A binder for this site has to cover an oily surface while accommodating the charges around it. The target is a diguanylate cyclase (GGDEF) domain-containing protein from Tindallia californiensis, and its site combines hydrophobic side chains from strands and helices with acidic and basic ones. All structures and binding outcomes here were computed by prediction, and none was measured in a laboratory.

Target sequence: MELSMKEFEEATKNQEAFAVLILDIDRFKMVNDGWGHSAGDAVIRELGGLMKTWFHESNVLGRLGGEEFGVLIPKCSMAEAIDIADGFREELARTDIAYDNQIIKVTISVGVSVYTEGVETFGEILRSADEALYQSKIDGRNRVSQKVAGLRER

Starting binder: PTEGEQQARLILLMPLLFAWKQNRDDDDDDDDFDVFYERSLRAAIRLGASPESVRAVREAVEELRRRRRR

Predicted starting complex, target first:
């Protein structure tokens, strides 16, 4: 069977507009190195719980790796997605994470892109969100950045 | 498409994003992916995902994971 990016595009066919958020915990290695992996697990647990409270039940949440999370928000413009992501970033930054009688504070960096039916492929949307996440990190972390799919920065 | 079908499609896109990130990050934690992937497929099917949509996502995920294994 020949497998191609066409199946990838077919999976998104007729899907209405949605936003893609990719979130990464800032300096997560330092948490593990400083307090151990159990503390890192506590941070992950607290973050997951906050996400379930913050994001609407129609939003799709997923852990993409050790310290990375994804959010898909249906019927969401770029401006709305930025507001939602930035609000969550602020909420996390204000949250004390209790671990072993200590308080851990973490922040996140977020990259945002929006899928619009008939514009670009889902793969391009994912790439744009990932590039925006990288931009947040190099700009000093603890922030939200956006990138419009299909536009290449030179 | 109904609201349930749109939600089911959106749920199917998350494992695709997960597989895509693993491929870009060269992440080898397949056990976490497999559990999440199967739960996502079941949830989407329960909400009315068409067999065509499920097959499309399966094929795209398999292609992404195949590219990661060299």
């Amino acid at each position: 069977m020949e497998l191609s990016m066409k199946e990838f595009e077919e999976a998104t066919k007729n899907q209405e507009a949605f936003a893609v958020l990719i979130l990464d915990i800032d300096r997560f290695k330092m948490v593990n190195d400083g307090w151990g992996h159990s503390a890192g697990d506590a941070v992950i647990r607290e973050l997951g719980g906050l996400m379930k409270t913050w994001f609407h039940e129609s939003n799709v949440l997923g852990r993409l790796g050790g310290e990375e999370f994804g959010v898909l928000i249906p019927k969401c413009s770029m401006a709305e997605a930025i507001d939602i992501a930035d609000g969550f970033r602020e909420e996390l930054a204000r949250t004390d994470i209790a671990y072993d009688n200590q308080i851990i504070k973490v922040t996140i960096s977020v990259g945002v892109s929006v899928y619009t039916e008939g514009v670009e492929t889902f793969g391009e949307i994912l790439r744009s969100a990932d590039e925006a996440l990288y931009q947040s990190k190099i700009d000093g972390r603890n922030r939200v950045s956006q990138k419009v799919a299909g536009l290449r920065e030179r | 498409p109904t609201e349930g079908e749109q939600q089911a499609r959106l749920i199917l896109l998350m494992p695709l994003l997960f597989a895509w990130k693993q491929n870009r990050d060269d992440d080898d934690d397949d056990d976490d992916f497999d559990v999440f992937y199967e739960r996502s497929l079941r949830a989407a099917i329960r909400l009315g995902a068409s067999p065509e949509s499920v097959r499309a996502v399966r094929e795209a995920v398999e292609e992404l994971r195949r590219r990661r294994r060299r």

The starting binder had three helices and made most of its contacts through the first. Each step was applied to the best design so far and compared with it.

Step 1, L10M+R24Y, ranked far worse. In the binder's first helix, L10 had rested against target F18, V60, L72 and P74, while R24 had formed a salt bridge with target D130. The variant could not be placed reliably. Losing either leucine's branched shape or arginine's charge might have been responsible.

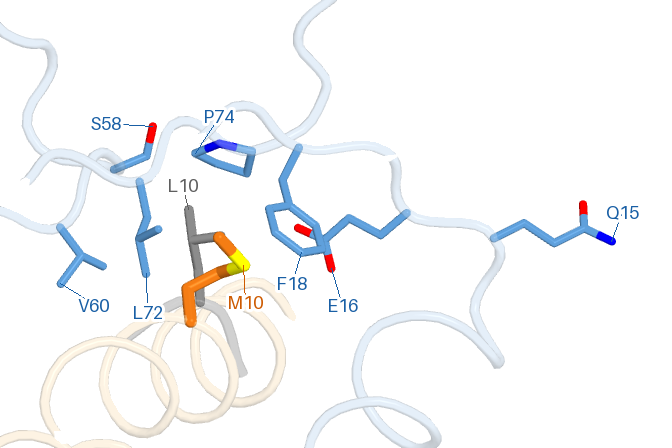
L10M near target F18, V60, L72 and P74, with the old side chain gray, the new one orange and target residues blue. Only one of the repeated predictions is pictured each time, with dashes for its possible hydrogen bonds; some don't hold up in repeat predictions, and the text doesn't count them.

In step 2, L16Q+D27H gave a poorer predicted binder. Binder L16 had touched target F8 and F122, whereas glutamine kept only F122, perhaps because a polar amide suits aromatic surroundings less well. Loop residue D27 had only grazed the target, and histidine made no lasting contact. Binder Q6 also lost hydrogen bonds.

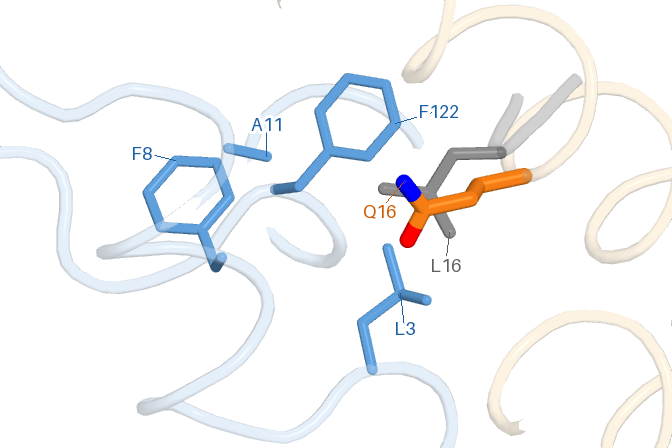
L16Q with target L3, F8, A11 and F122.

The predicted effect of step 3, L16R+A56Y, was strongly negative. It put a charge beside target F8 and F122, and a large ring in the third helix where alanine had met target E10 and A11. Either could have disrupted the fit, but no dependable binding position emerged to show which.

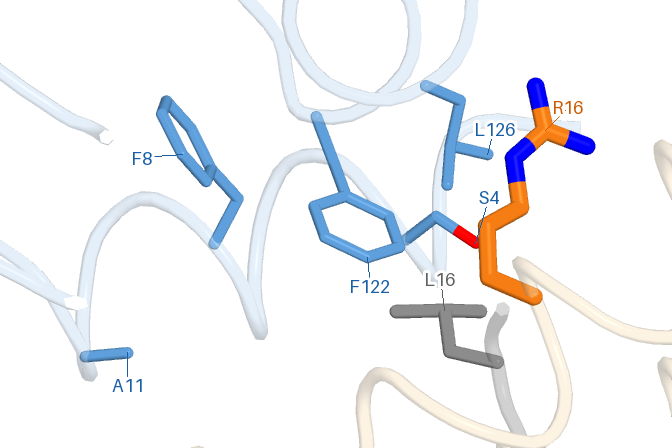
L16R with target F8, F122 and L126.

Step 4, M14Y+V57W, was predicted to destabilize the complex greatly. Binder M14 had lain across the target's strands, touching V60, L61, G62, G70, V71 and L72, while V57 had just brushed target A11. The variant's placement was uncertain, possibly because rigid rings could not fit where these side chains had.

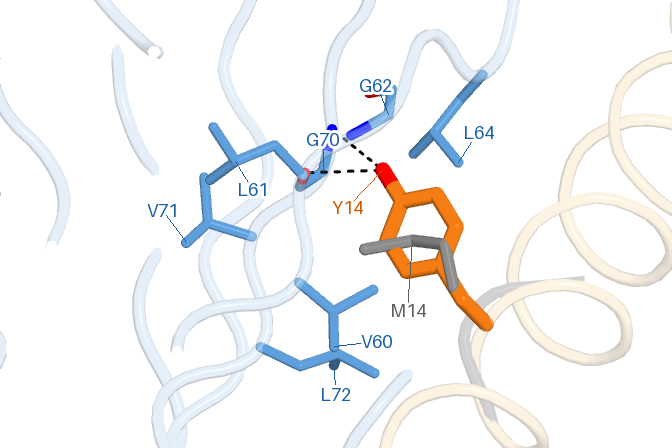
M14Y with target V60, G62, G70 and L72.

With L10D+D25R, step 5 produced a much poorer predicted binder. Replacing D25 removed a negative charge near target E68, which in principle should help. However, aspartate at position 10 introduced a charge into a hydrophobic cluster, where shedding water is costly. No trustworthy arrangement of the complex was found.

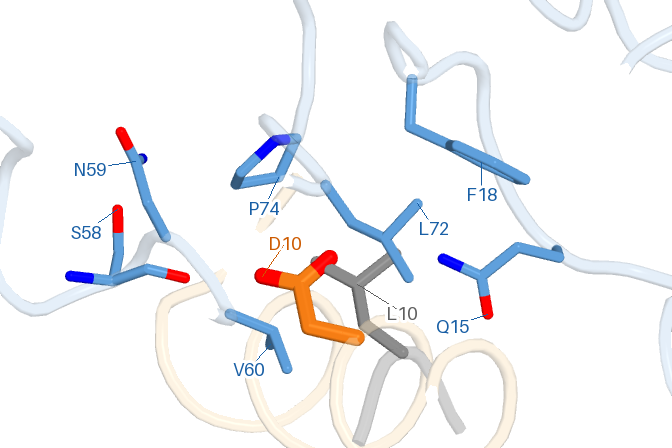
L10D, laid onto the earlier design's pose, with target F18, V60, L72 and P74.

Step 6, F36Y+R66A, ranked worse. In the second helix, F36 had sat against target G62, but tyrosine only skimmed L61, suggesting that its hydroxyl was awkward there. Binder position 66 had no steady contact before or after, and neighboring R67 gained one with target L3.

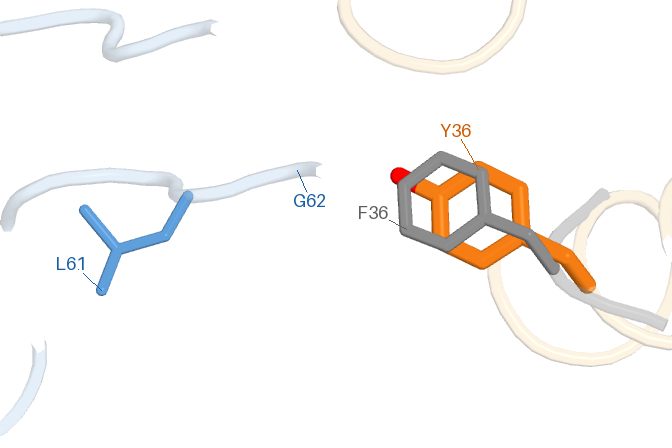
F36Y with target L61 and G62.

For step 7, L13A+R67A, the predicted effect was negative. Binder L13 had reached target T12, F18 and F122, while the short alanine reached only F122. Position 67 stayed clear of the target, so lost hydrophobic coverage at position 13 was the likelier cause.

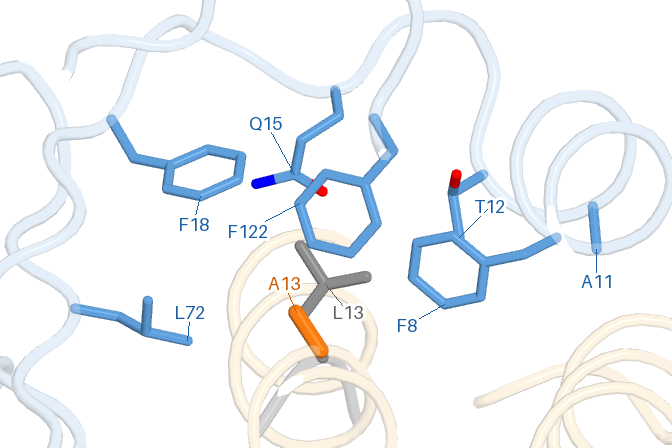
L13A with target T12, F18 and F122.

L16I+L17Y, in step 8, ranked far worse and left the binder's position unresolved. Binder L17 had contacted target L64 and L126, a nonpolar spot where tyrosine added bulk and a hydroxyl. Isoleucine kept position 16 oily, but it branches close to the backbone and favors helices less than leucine does.

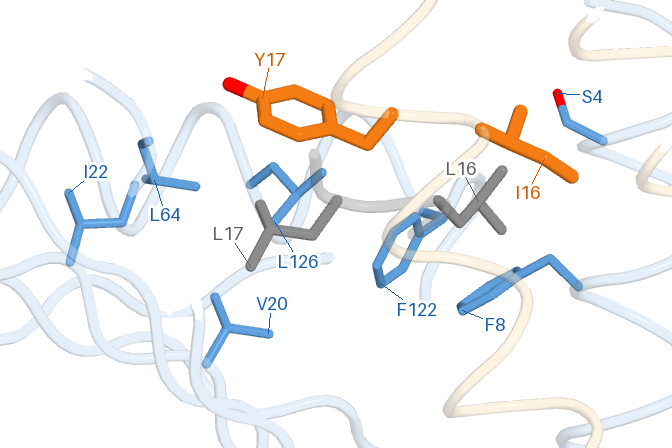
L17Y and L16I with target F8, L64, F122 and L126.

Step 9, L17F+K21R, was predicted to destabilize the complex. Binder F17 kept leucine's partners and added target V20, I22, G70, L72 and F122, while R21 preserved lysine's salt bridges to target E68 and D130. Yet binder M14 lost target G70, and F36 lost G62. The ring may have displaced its neighbors, a reminder that more contacts need not mean a better fit.

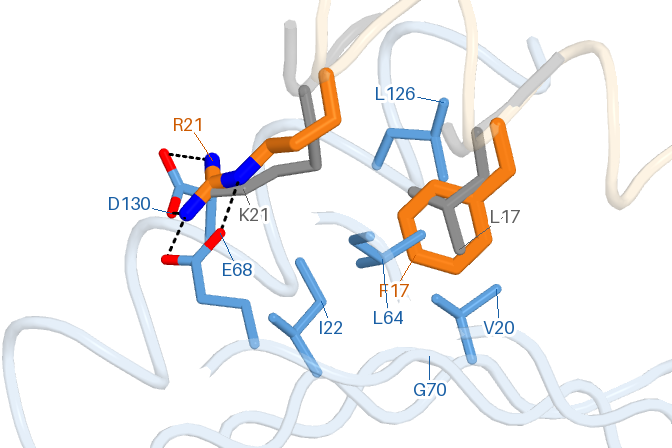
L17F and K21R with target V20, I22, L64, E68, L126 and D130.

Step 10, L10F+E62A, yielded a far poorer predicted binder. Phenylalanine touched the same target residues as leucine had, and binder position 62 remained out of contact. Binder Q6, however, lost its hydrogen bonds to target N14, Q15 and E16. The larger ring may have shifted that end of the helix, although the contacts hardly explained so large a drop.

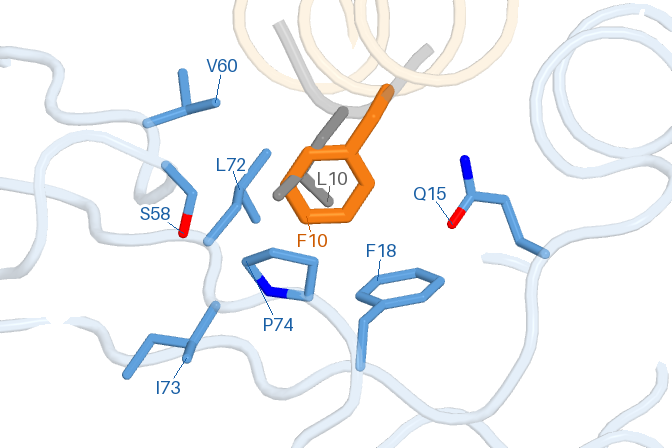
L10F with target F18, V60, L72 and P74.

A strongly negative predicted effect followed M14V+L16G in step 11. Valine shortened the side chain that had spanned the target's strands, and glycine removed the one facing target F8 and F122. Both also tend to weaken helices. The binder had no convincing placement.

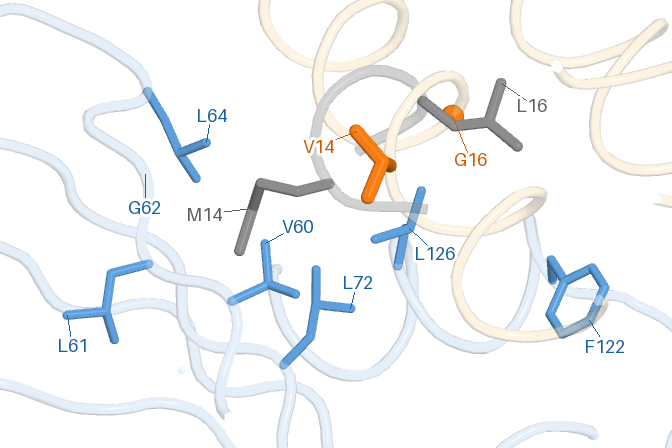
M14V and L16G with target V60, L72 and F122.

Step 12, M14L+E59D, ranked far worse, with no reliable model of the complex. Both changes were conservative: aspartate kept the negative charge that binder E59 had held near target E7, and leucine kept position 14 hydrophobic. The site may need methionine's slender, unbranched shape, though E59D could have contributed.

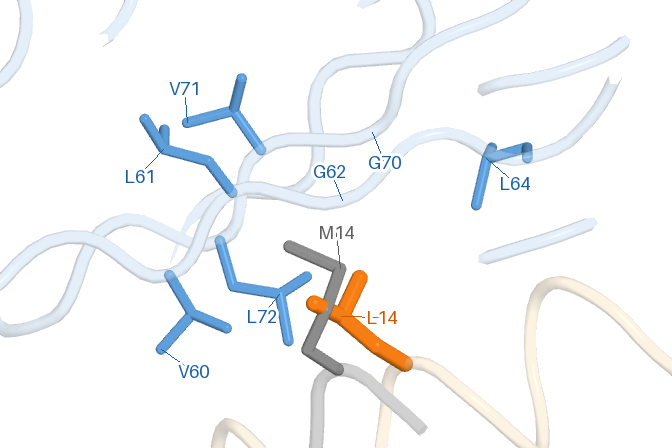
M14L with target V60, G62, G70 and L72.

In step 13, M14A+D25R was predicted to destabilize the complex severely, and the binding position was again uncertain. Alanine would leave much of the strand surface uncovered. Any benefit from a positive charge near target E68 could not be judged, since D25R had again accompanied the loss of a hydrophobic contact residue.

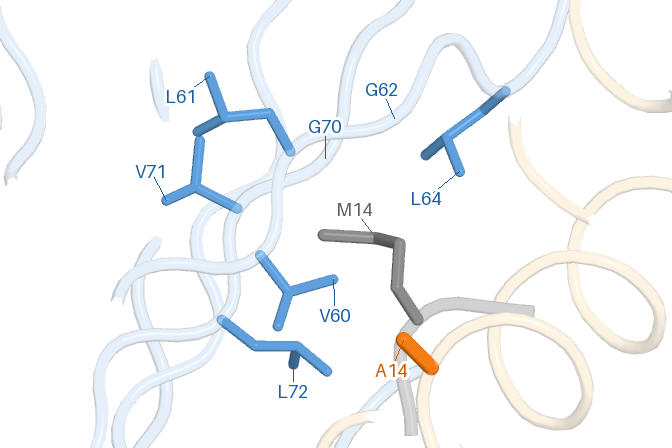
M14A with target V60, G62, G70 and L72.

Step 14, Q6R+E52R, ranked better. Binder R6 gave up glutamine's hydrogen bonds but stayed against target E16, close to the like charge of K75. In the third helix, E52 had made no steady contact, whereas arginine formed a salt bridge with target E7 and touched E10 and A11. Binder R9 gained contacts along target T12, Q15 and E16, though L13, L16 and F36 lost some. Positive charge plausibly suited these acidic edges, but neither change was tested alone. Both were carried forward into the new best design so far.

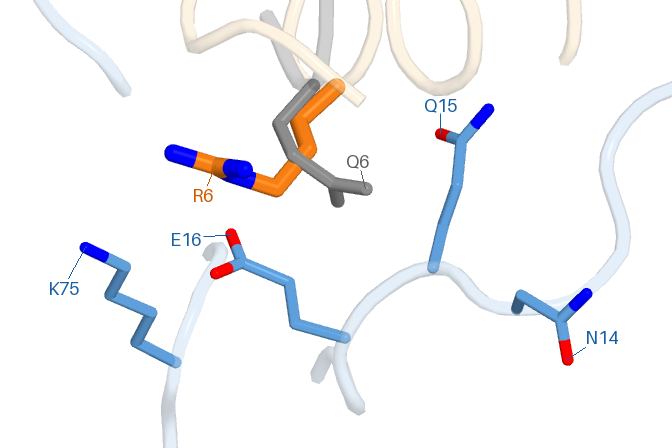
Q6R with target N14, Q15, E16 and K75.

Step 15, R9F+I11H, made a poorer predicted binder. Binder R9 had touched target T12, Q15 and F18 and hydrogen-bonded to Q15 and the E16 backbone. Phenylalanine traded those bonds for packing among target F8, T12, F18 and F122. Histidine pressed on target V60, which I11 had scarcely reached, perhaps an unfavorable setting for a polar ring.

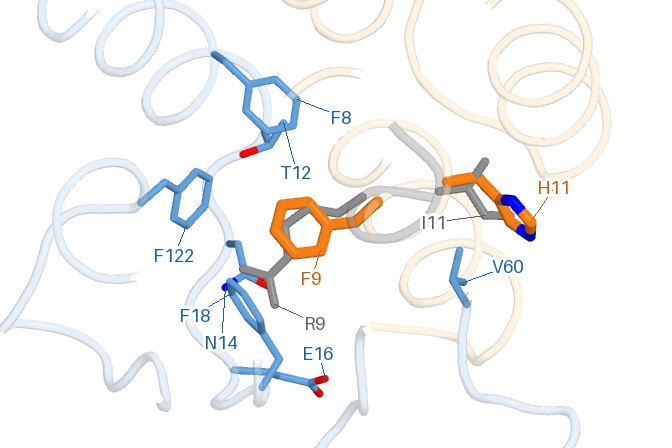
R9F and I11H with target F8, T12, F18, V60 and F122.

The predicted effect of step 16, R9F+F18I, was positive, and both changes were kept. Binder F9 again settled among target F8, T12, F18 and F122, a largely aromatic setting suited to its ring. Binder I18 touched target L64, just as phenylalanine had. Because steps 15 and 16 shared R9F, their difference lay in the accompanying changes: I11H may have hurt, F18I may have helped, or both.

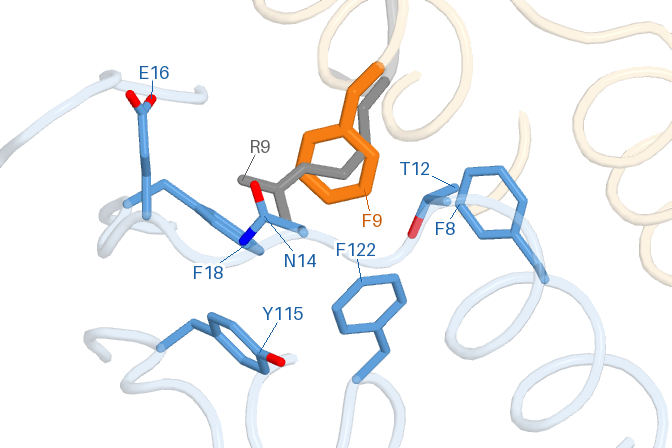
R9F with target F8, T12, F18 and F122.

The overall best design carried Q6R+R9F+F18I+E52R. It ranked far better than the start, and its interface was predicted with confidence. In this model, binder R6 formed a salt bridge with target E16, while R52 touched target A11 near K13 and no longer paired with E7.

Final binder: PTEGERQAFLILLMPLLIAWKQNRDDDDDDDDFDVFYERSLRAAIRLGASPRSVRAVREAVEELRRRRRR

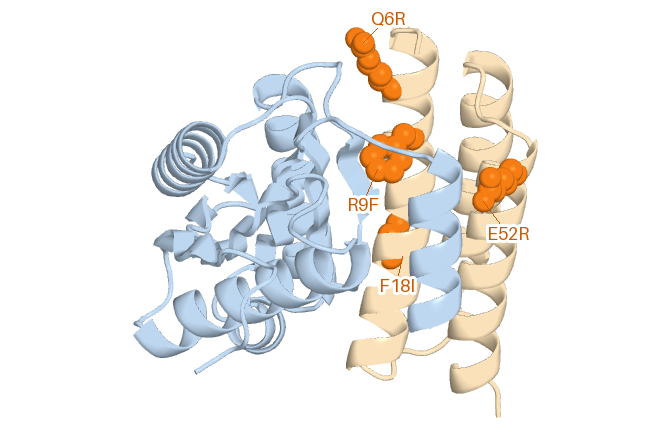
The final complex, with the target pale blue, the binder pale orange and side chains that differ from the start as orange spheres.

The predictions favored a hydrophobic face on the binder's first helix, with closely matched shapes. They preferred methionine at 14 across the target's strands, leucine at 10 against target F18 and P74, leucines at 13 and 16 by target F8, and leucine at 17 against target L64 and L126. Phenylalanine at 9 among the target's aromatic rings was favored together with isoleucine at 18. Around that face, binder W20 covered target L126 and R127, K21 and R24 supplied positive partners for target E68 or D130, and arginines at 6 and 52 were favored as a pair.

The predictions argued against polar or charged replacements at binder positions 10 and 16, smaller side chains at 13 and 14, and rings at 10, 14 and 17. Even similar hydrophobic replacements at 10, 14 and 16 appeared in much poorer predicted binders. Since every change came with a partner, these preferences remain inferences, best supported where several substitutions at one position pointed the same way.